Student: The target is a universal stress protein: MKLLVPIDGSRASMNALKKAMEIARKYDFAMKLVTVVEENHVTSYGRNQNFWHQVDGSIISAGGVEMEIMSQLEERAAEMLDTIVAEFDFSGIDLEKLVVTGEPSIEILEIAREEAFDLIVMGNRGMSKIKRFFTGSVTQRVISEAPCPVLSIHEDLK

The starting design is an 83-residue minibinder: MSLAEEFFKALKEANENGKYNVIFSIELDPTEDGVQADFYIRKRDKSGPEETLKKIKSEEFETEEEALEAFYEKSIEYAEELL

The two are predicted to dock like this:
Amino acid sequence: MKLLVPIDGSRASMNALKKAMEIARKYDFAMKLVTVVEENHVTSYGRNQNFWHQVDGSIISAGGVEMEIMSQLEERAAEMLDTIVAEFDFSGIDLEKLVVTGEPSIEILEIAREEAFDLIVMGNRGMSKIKRFFTGSVTQRVISEAPCPVLSIHEDLK
Amino acid sequence: MSLAEEFFKALKEANENGKYNVIFSIELDPTEDGVQADFYIRKRDKSGPEETLKKIKSEEFETEEEALEAFYEKSIEYAEELL
Repeated sequence: MKLLVPIDGSRASMNALKKAMEIARKYDFAMKLVTVVEENHVTSYGRNQNFWHQVDGSIISAGGVEMEIMSQLEERAAEMLDTIVAEFDFSGIDLEKLVVTGEPSIEILEIAREEAFDLIVMGNRGMSKIKRFFTGSVTQRVISEAPCPVLSIHEDLK
Repeated sequence: MSLAEEFFKALKEANENGKYNVIFSIELDPTEDGVQADFYIRKRDKSGPEETLKKIKSEEFETEEEALEAFYEKSIEYAEELL
């Protein structure tokens, strides 16, 4: 039995992790933590620095700047996961960590399908502060499309 | 066999041997005195393309553990009825 836990550093994702750890111990699940680095962060950084964007409005060639920015974001995501693993007691849990780049709901759904996860445990919203009272769009899509059960955890849950 | 193991076994049996592809999901939200739990079912008749997602229960429980146990029990009951 395997659990997938999407982590973006939000309080909801940390509450989901705590619940997933309880489930993994009680029912002997292996766990995979996944952080998805969004491609739009790379695009936003690039557009602020280069005048050659004006030539056709669609180009940053996949040059060293975009690769360097993406490498930094991936490294920070990996550091976040390492910090989490050091702060929480994963004794007795078969744990893997994964950083991927892409659209969060797409990557989560693909991982769950391809690796045959039995349960997804996730926060009911991510790092957005705009709509505290609504389930996030990533979580809504995962609930509606996942190949396995989903446990959605609120950020204020005890 | 634990209640969670019964849940996953029942889900697997219904999906392998029943007429429907089904998935059960749960969302937990805090309240003043406990936790609100929403239970979802996503169901597709294997003979057709239509899939439905609906909330089959919305109830307050004193603890998260009670909500999860109720979710497993309700989901097992539903899965067995689909066989």

Where do they meet?

Tutor: The structures and binding effects here are all computed predictions, not measurements. The binder's first strand pairs with the target's V150–H154 stretch through backbone hydrogen bonds. Its first helix rests against target M1, Y27, F29, D118 and P149, while its second forms salt bridges with target K19 and K26.

Student: Consider E27A in the binder. Does it raise, lower, or preserve binding?

Tutor: It is predicted to preserve it, so the starting design remains the running best. On the first strand, E27 hydrogen-bonds to target S152, which alanine only grazes. That bond appears dispensable.

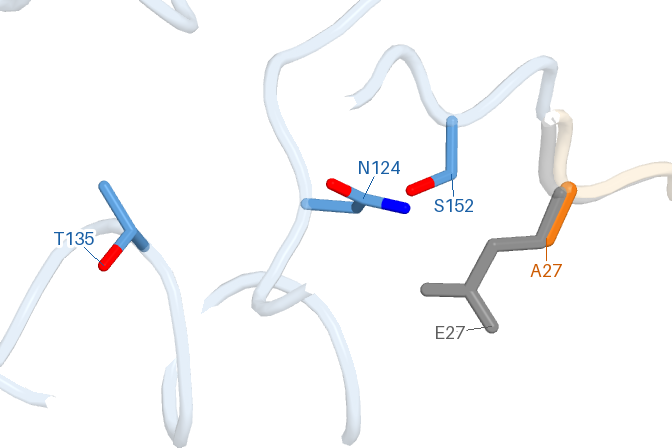
E27A, with the old side chain in gray, the new one in orange, and target N124, T135 and S152 in blue. Throughout, dashed lines are the polar contacts of just the one model drawn; only those that persist from model to model count as bonds in the text.

Student: Is the F7M design worse at binding than the running best?

Tutor: No, it is predicted to be equivalent, and F7 stays. This first-helix ring lies against target P149. Methionine hardly reaches that proline, though a new contact between binder Y40 and target I143 may compensate.

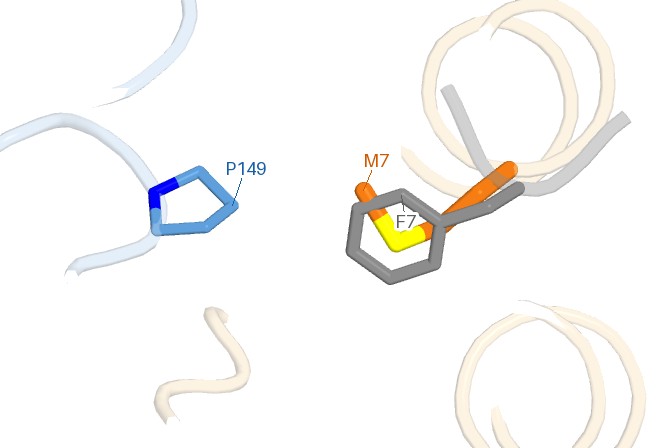
F7M beside target P149.

Student: Real talk, is F8S bad news for binding?

Tutor: Yes, predicted binding suffers badly. From the first helix, F8 nestles against target M1, F29 and D118. With serine, the binder has no reliable placement, probably because a small polar group cannot cover that patch.

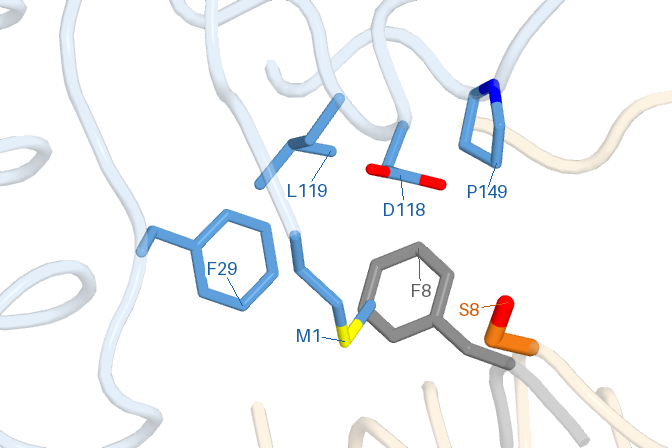
F8S among target M1, F29, D118 and P149.

Student: Does the F7Y design bind more tightly or more loosely than the running best?

Tutor: More loosely, by prediction. Phenylalanine meets target P149, and an added hydroxyl may be unwelcome in that nonpolar contact. The variant's pose is too uncertain to confirm this.

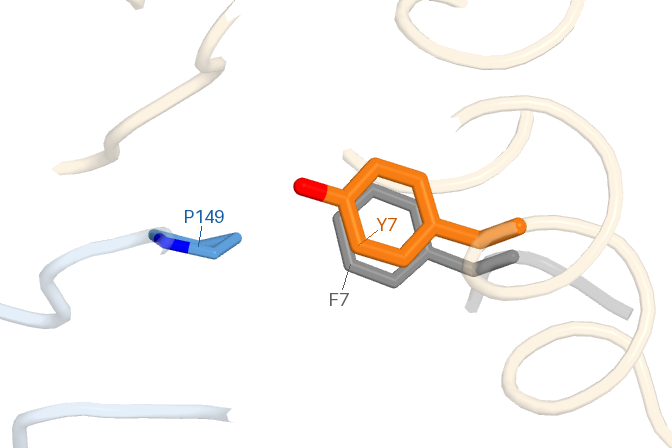
F7Y beside target P149.

Student: Would F8Y likely compromise the binder's hold?

Tutor: Unlikely; the modelled hold tightens greatly, making this the running best. Tyrosine keeps the contacts with target M1, F29 and D118, adds P149, and hydrogen-bonds to the D118 backbone. Binder E27 also gains target I143, and binder E69 forms a salt bridge with target K26. The hydroxyl probably pays here because it finds a partner while the ring stays packed.

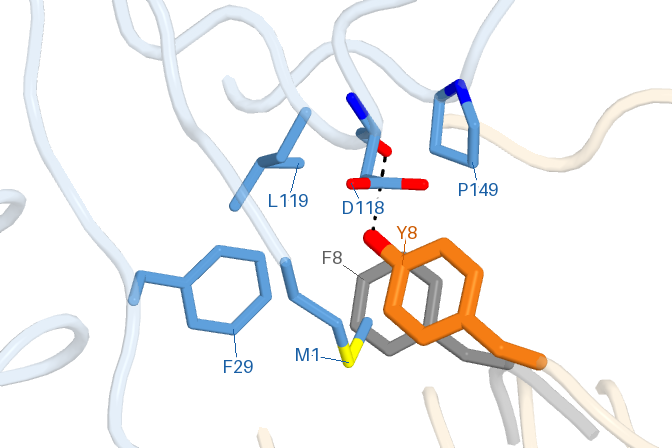
F8Y among target M1, F29, D118 and P149.

Student: Tell me whether the S25W design gains or loses affinity.

Tutor: It loses a great deal of predicted affinity. On the first strand, S25 sits against target V150 and hydrogen-bonds to its backbone. Tryptophan yields no dependable pose, perhaps because its bulk crowds the paired strands.

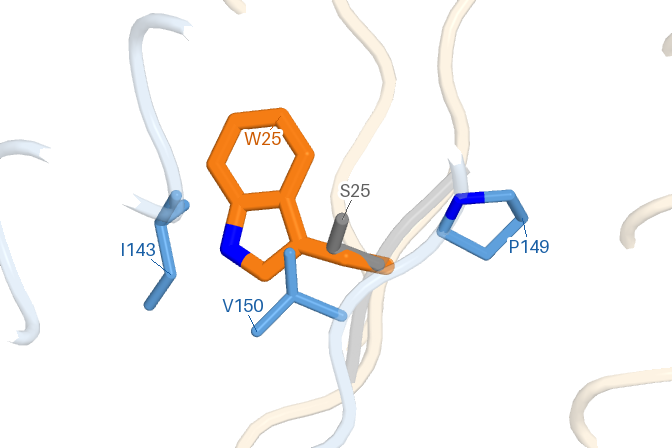
S25W laid onto the earlier design's pose, near target I143, P149 and V150.

Student: Consider Y8I. Does it raise, lower, or preserve binding?

Tutor: It sharply lowers predicted binding. Isoleucine still meets target M1 and F29 but gives up P149 and D118, including the hydrogen bond. Binder E5 picks up target M1, while binder V35 leaves target L157. Hydrophobicity alone seems insufficient without tyrosine's reach and hydroxyl.

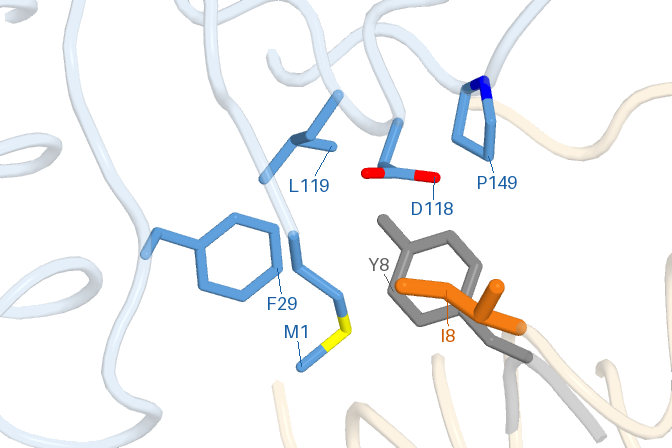
Y8I among target M1, F29, D118 and P149.

Student: Is the K55A design worse at binding than the running best?

Tutor: Yes, it is predicted to be worse. Neither lysine nor alanine at this third-strand position keeps a steady contact with the target, so the contacts do not explain the loss.

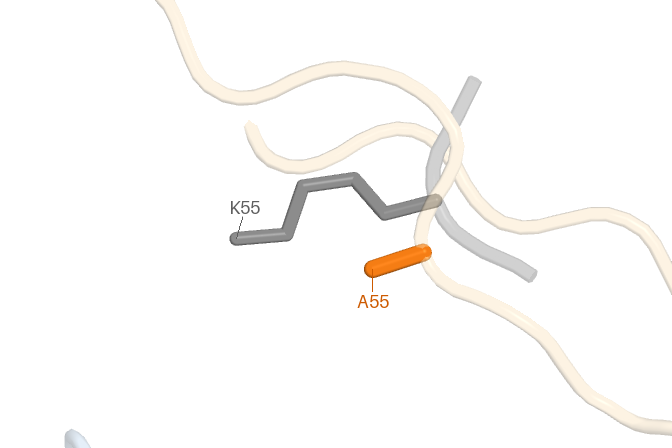
K55A, with no target residue close enough to draw.

Student: Is L28Y bad news for binding?

Tutor: Yes, computed binding suffers greatly. First-strand L28 touches target L151, I153 and L157, and its backbone pairs with target S152 and H154. Tyrosine retains only L151 and the S152 pairing. Binder V35 and L68 also lose their packing, and binder E27 trades target I143 for a hydrogen bond to N124. The larger ring probably fits poorly and loosens the strand pairing.

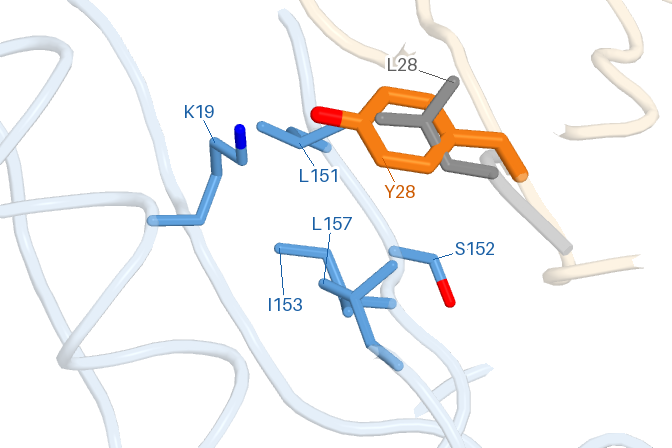
L28Y near target L151, S152, I153 and L157.

Student: Does the P30R design bind more tightly or more loosely than the running best?

Tutor: More loosely, in the prediction. At the end of the first strand, P30 rests on target H154, D156 and L157. Arginine makes a salt bridge with D156 but abandons the other two, and binder V35 loses target L157. The charge pair apparently cannot replace proline's compact fit.

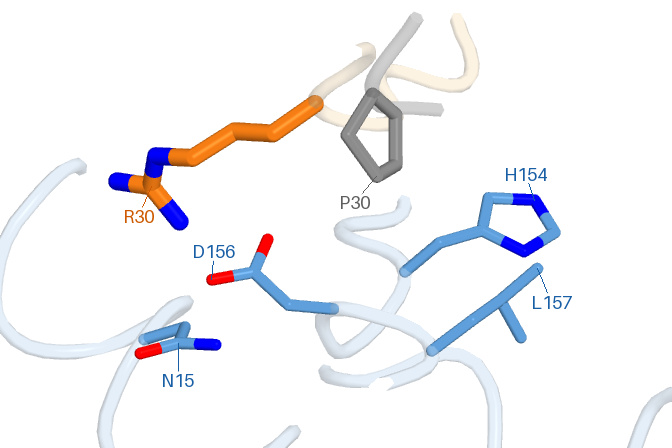
P30R near target H154, D156 and L157.

Student: Would A4L likely compromise the hold?

Tutor: Unlikely; the hold is expected to tighten, and A4L+F8Y becomes the running best. On the first helix, alanine touches only target Y27, whereas leucine also reaches F29. Covering both rings seems to outweigh the contacts lost: binder Y8 with target F29, and binder P30 and V35 with target L157.

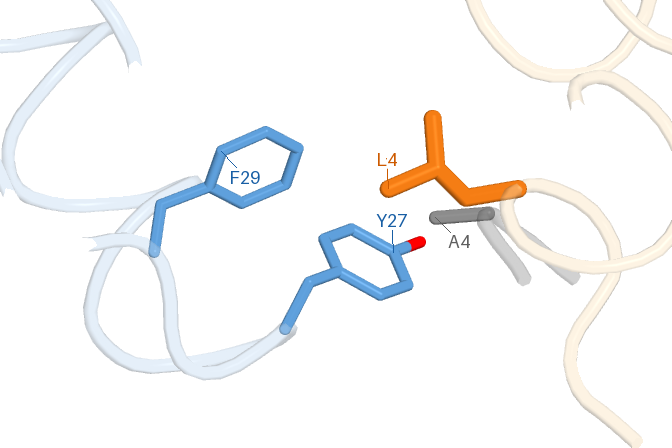
A4L beside target Y27 and F29.

Student: Tell me whether the L4R design gains or loses affinity.

Tutor: Predicted affinity falls steeply. Leucine's fit against target Y27 and F29 gives way to an uncertain binding arrangement. This aromatic patch probably prefers a nonpolar side chain to a long, charged one.

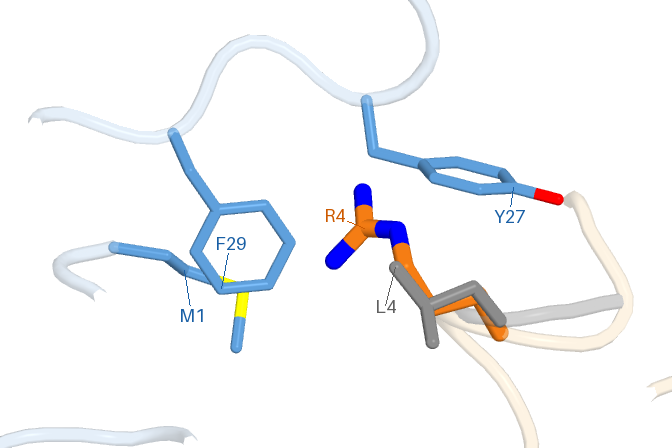
L4R near target M1, Y27 and F29.

Student: Consider S25P. Does it raise, lower, or preserve binding?

Tutor: It lowers computed binding severely. Serine hydrogen-bonds to the backbone of target V150, whereas proline leaves no trustworthy pose. Like tryptophan, it lacks the hydroxyl, and its constrained backbone may also distort the strand.

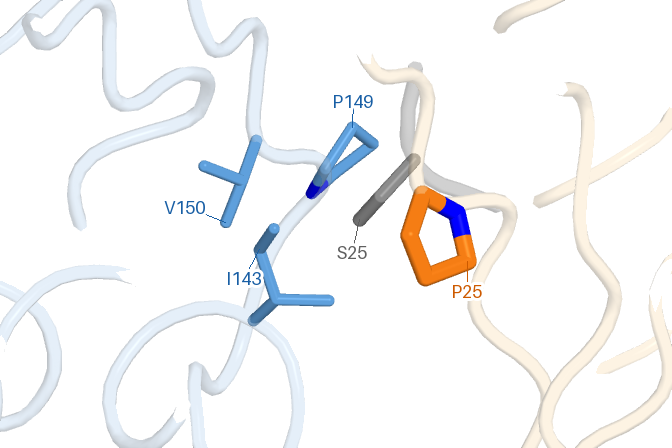
S25P laid onto the earlier design's pose, near target I143, P149 and V150.

Student: Is the D29I design worse at binding than the running best?

Tutor: No, it is predicted to be better, and the mutation is carried forward. First-strand D29 touches target H154 and forms a salt bridge with target R132. Isoleucine keeps only H154, while binder E27 gains target T135. Branching close to the backbone suits strands, so isoleucine may steady this one, though the contacts alone do not settle the reason.

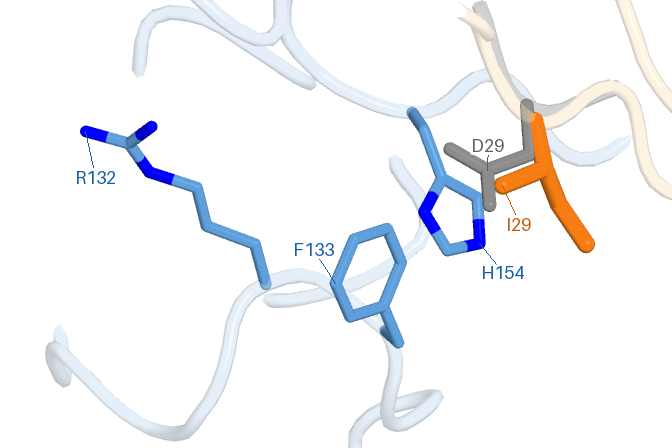
D29I near target R132, F133 and H154.

Student: Real talk, is Y72F bad news?

Tutor: No, the prediction is neutral, so Y72 stays. This second-helix tyrosine has no lasting target contact, and phenylalanine merely brushes target Y27. Binder L4 gains target M1 as binder E27 loses target T135. The hydroxyl seems unimportant here.

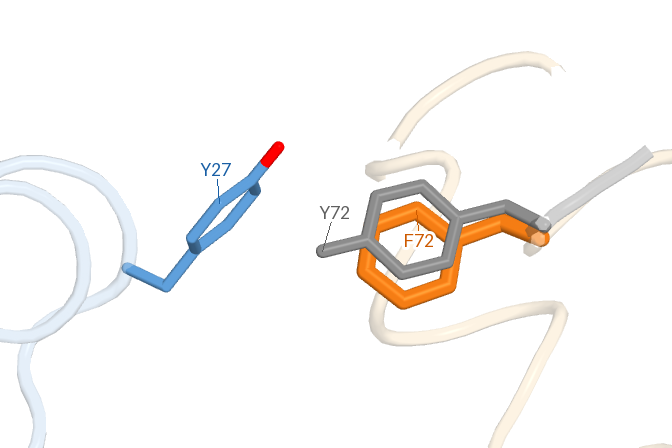
Y72F near target Y27.

Student: Does the Q36L design bind more tightly or more loosely than the running best?

Tutor: Neither; it is modelled to bind about as well, and is not kept. Neither side chain steadily engages the target from this second-strand position, and a new contact between binder I29 and target F133 brings no evident benefit.

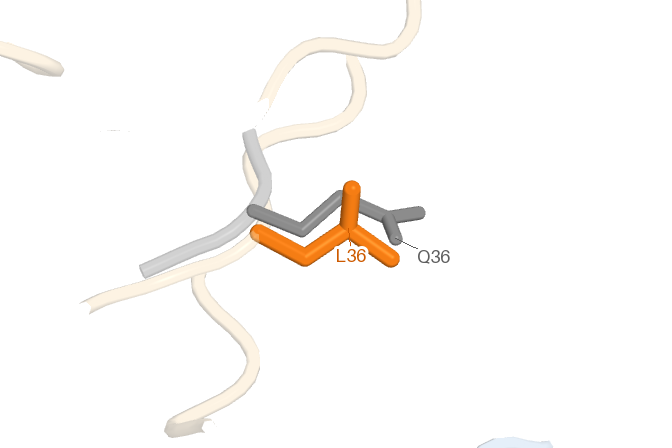
Q36L, with no target residue close enough to draw.

Student: Would D33E likely compromise the hold?

Tutor: Unlikely; the predicted hold stays about the same, and D33 remains. The mutation lengthens a loop side chain while preserving its charge, and neither version makes persistent contact with the target.

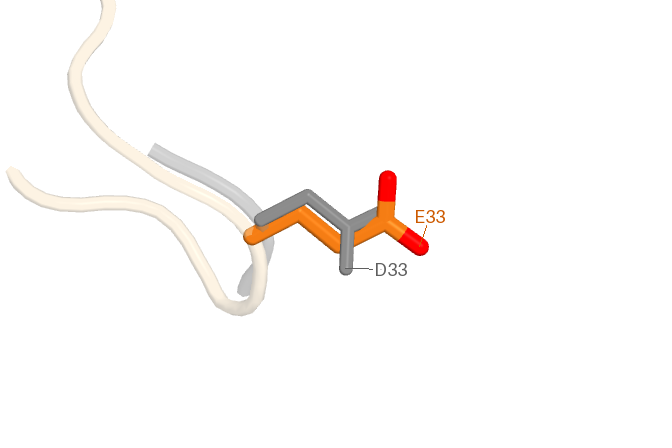
D33E, with no target residue close enough to draw.

Student: Which design is best overall?

Tutor: A4L+F8Y+D29I, which has a confidently modelled interface and is predicted to bind far better than the start: MSLLEEFYKALKEANENGKYNVIFSIELIPTEDGVQADFYIRKRDKSGPEETLKKIKSEEFETEEEALEAFYEKSIEYAEELL

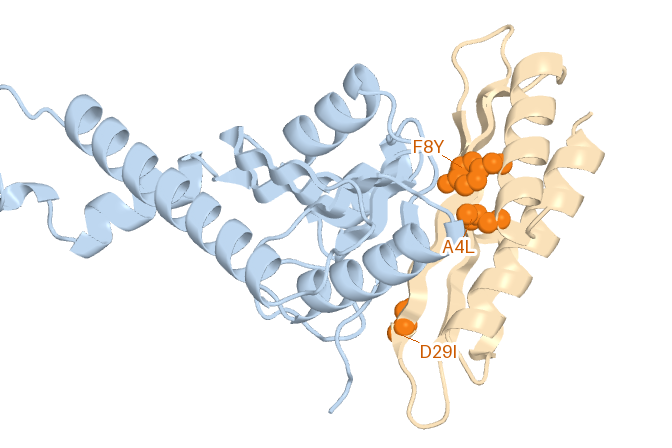
The final complex, with the target in pale blue, the binder in pale orange, and the A4L+F8Y+D29I side chains as orange spheres.

Student: What does this target want from a binder?

Tutor: The predictions favor an undisturbed strand paired with target V150–H154 through the backbones of binder I26 and L28. Along it, they favor serine at 25 for the target V150 backbone, leucine at 28 against target L151 and I153, isoleucine over aspartate at 29, and compact proline at 30.

On the first helix, they favor leucine at 4 across target Y27 and F29, a nonpolar residue at 7 beside target P149, and tyrosine at 8 to pack and hydrogen-bond with target D118. Binder R42 bonds to the backbone of target I143, S144 and A146, and binder E64 and E65 pair with target K19 and K26, though no mutation tests these. Binder positions 27, 33, 36 and 72 tolerate the changes tried.

The predictions argue against tryptophan or proline at 25, tyrosine at 7 or 28, arginine at 4 or 30, losing the ring at 8, and, for unclear reasons, alanine at 55.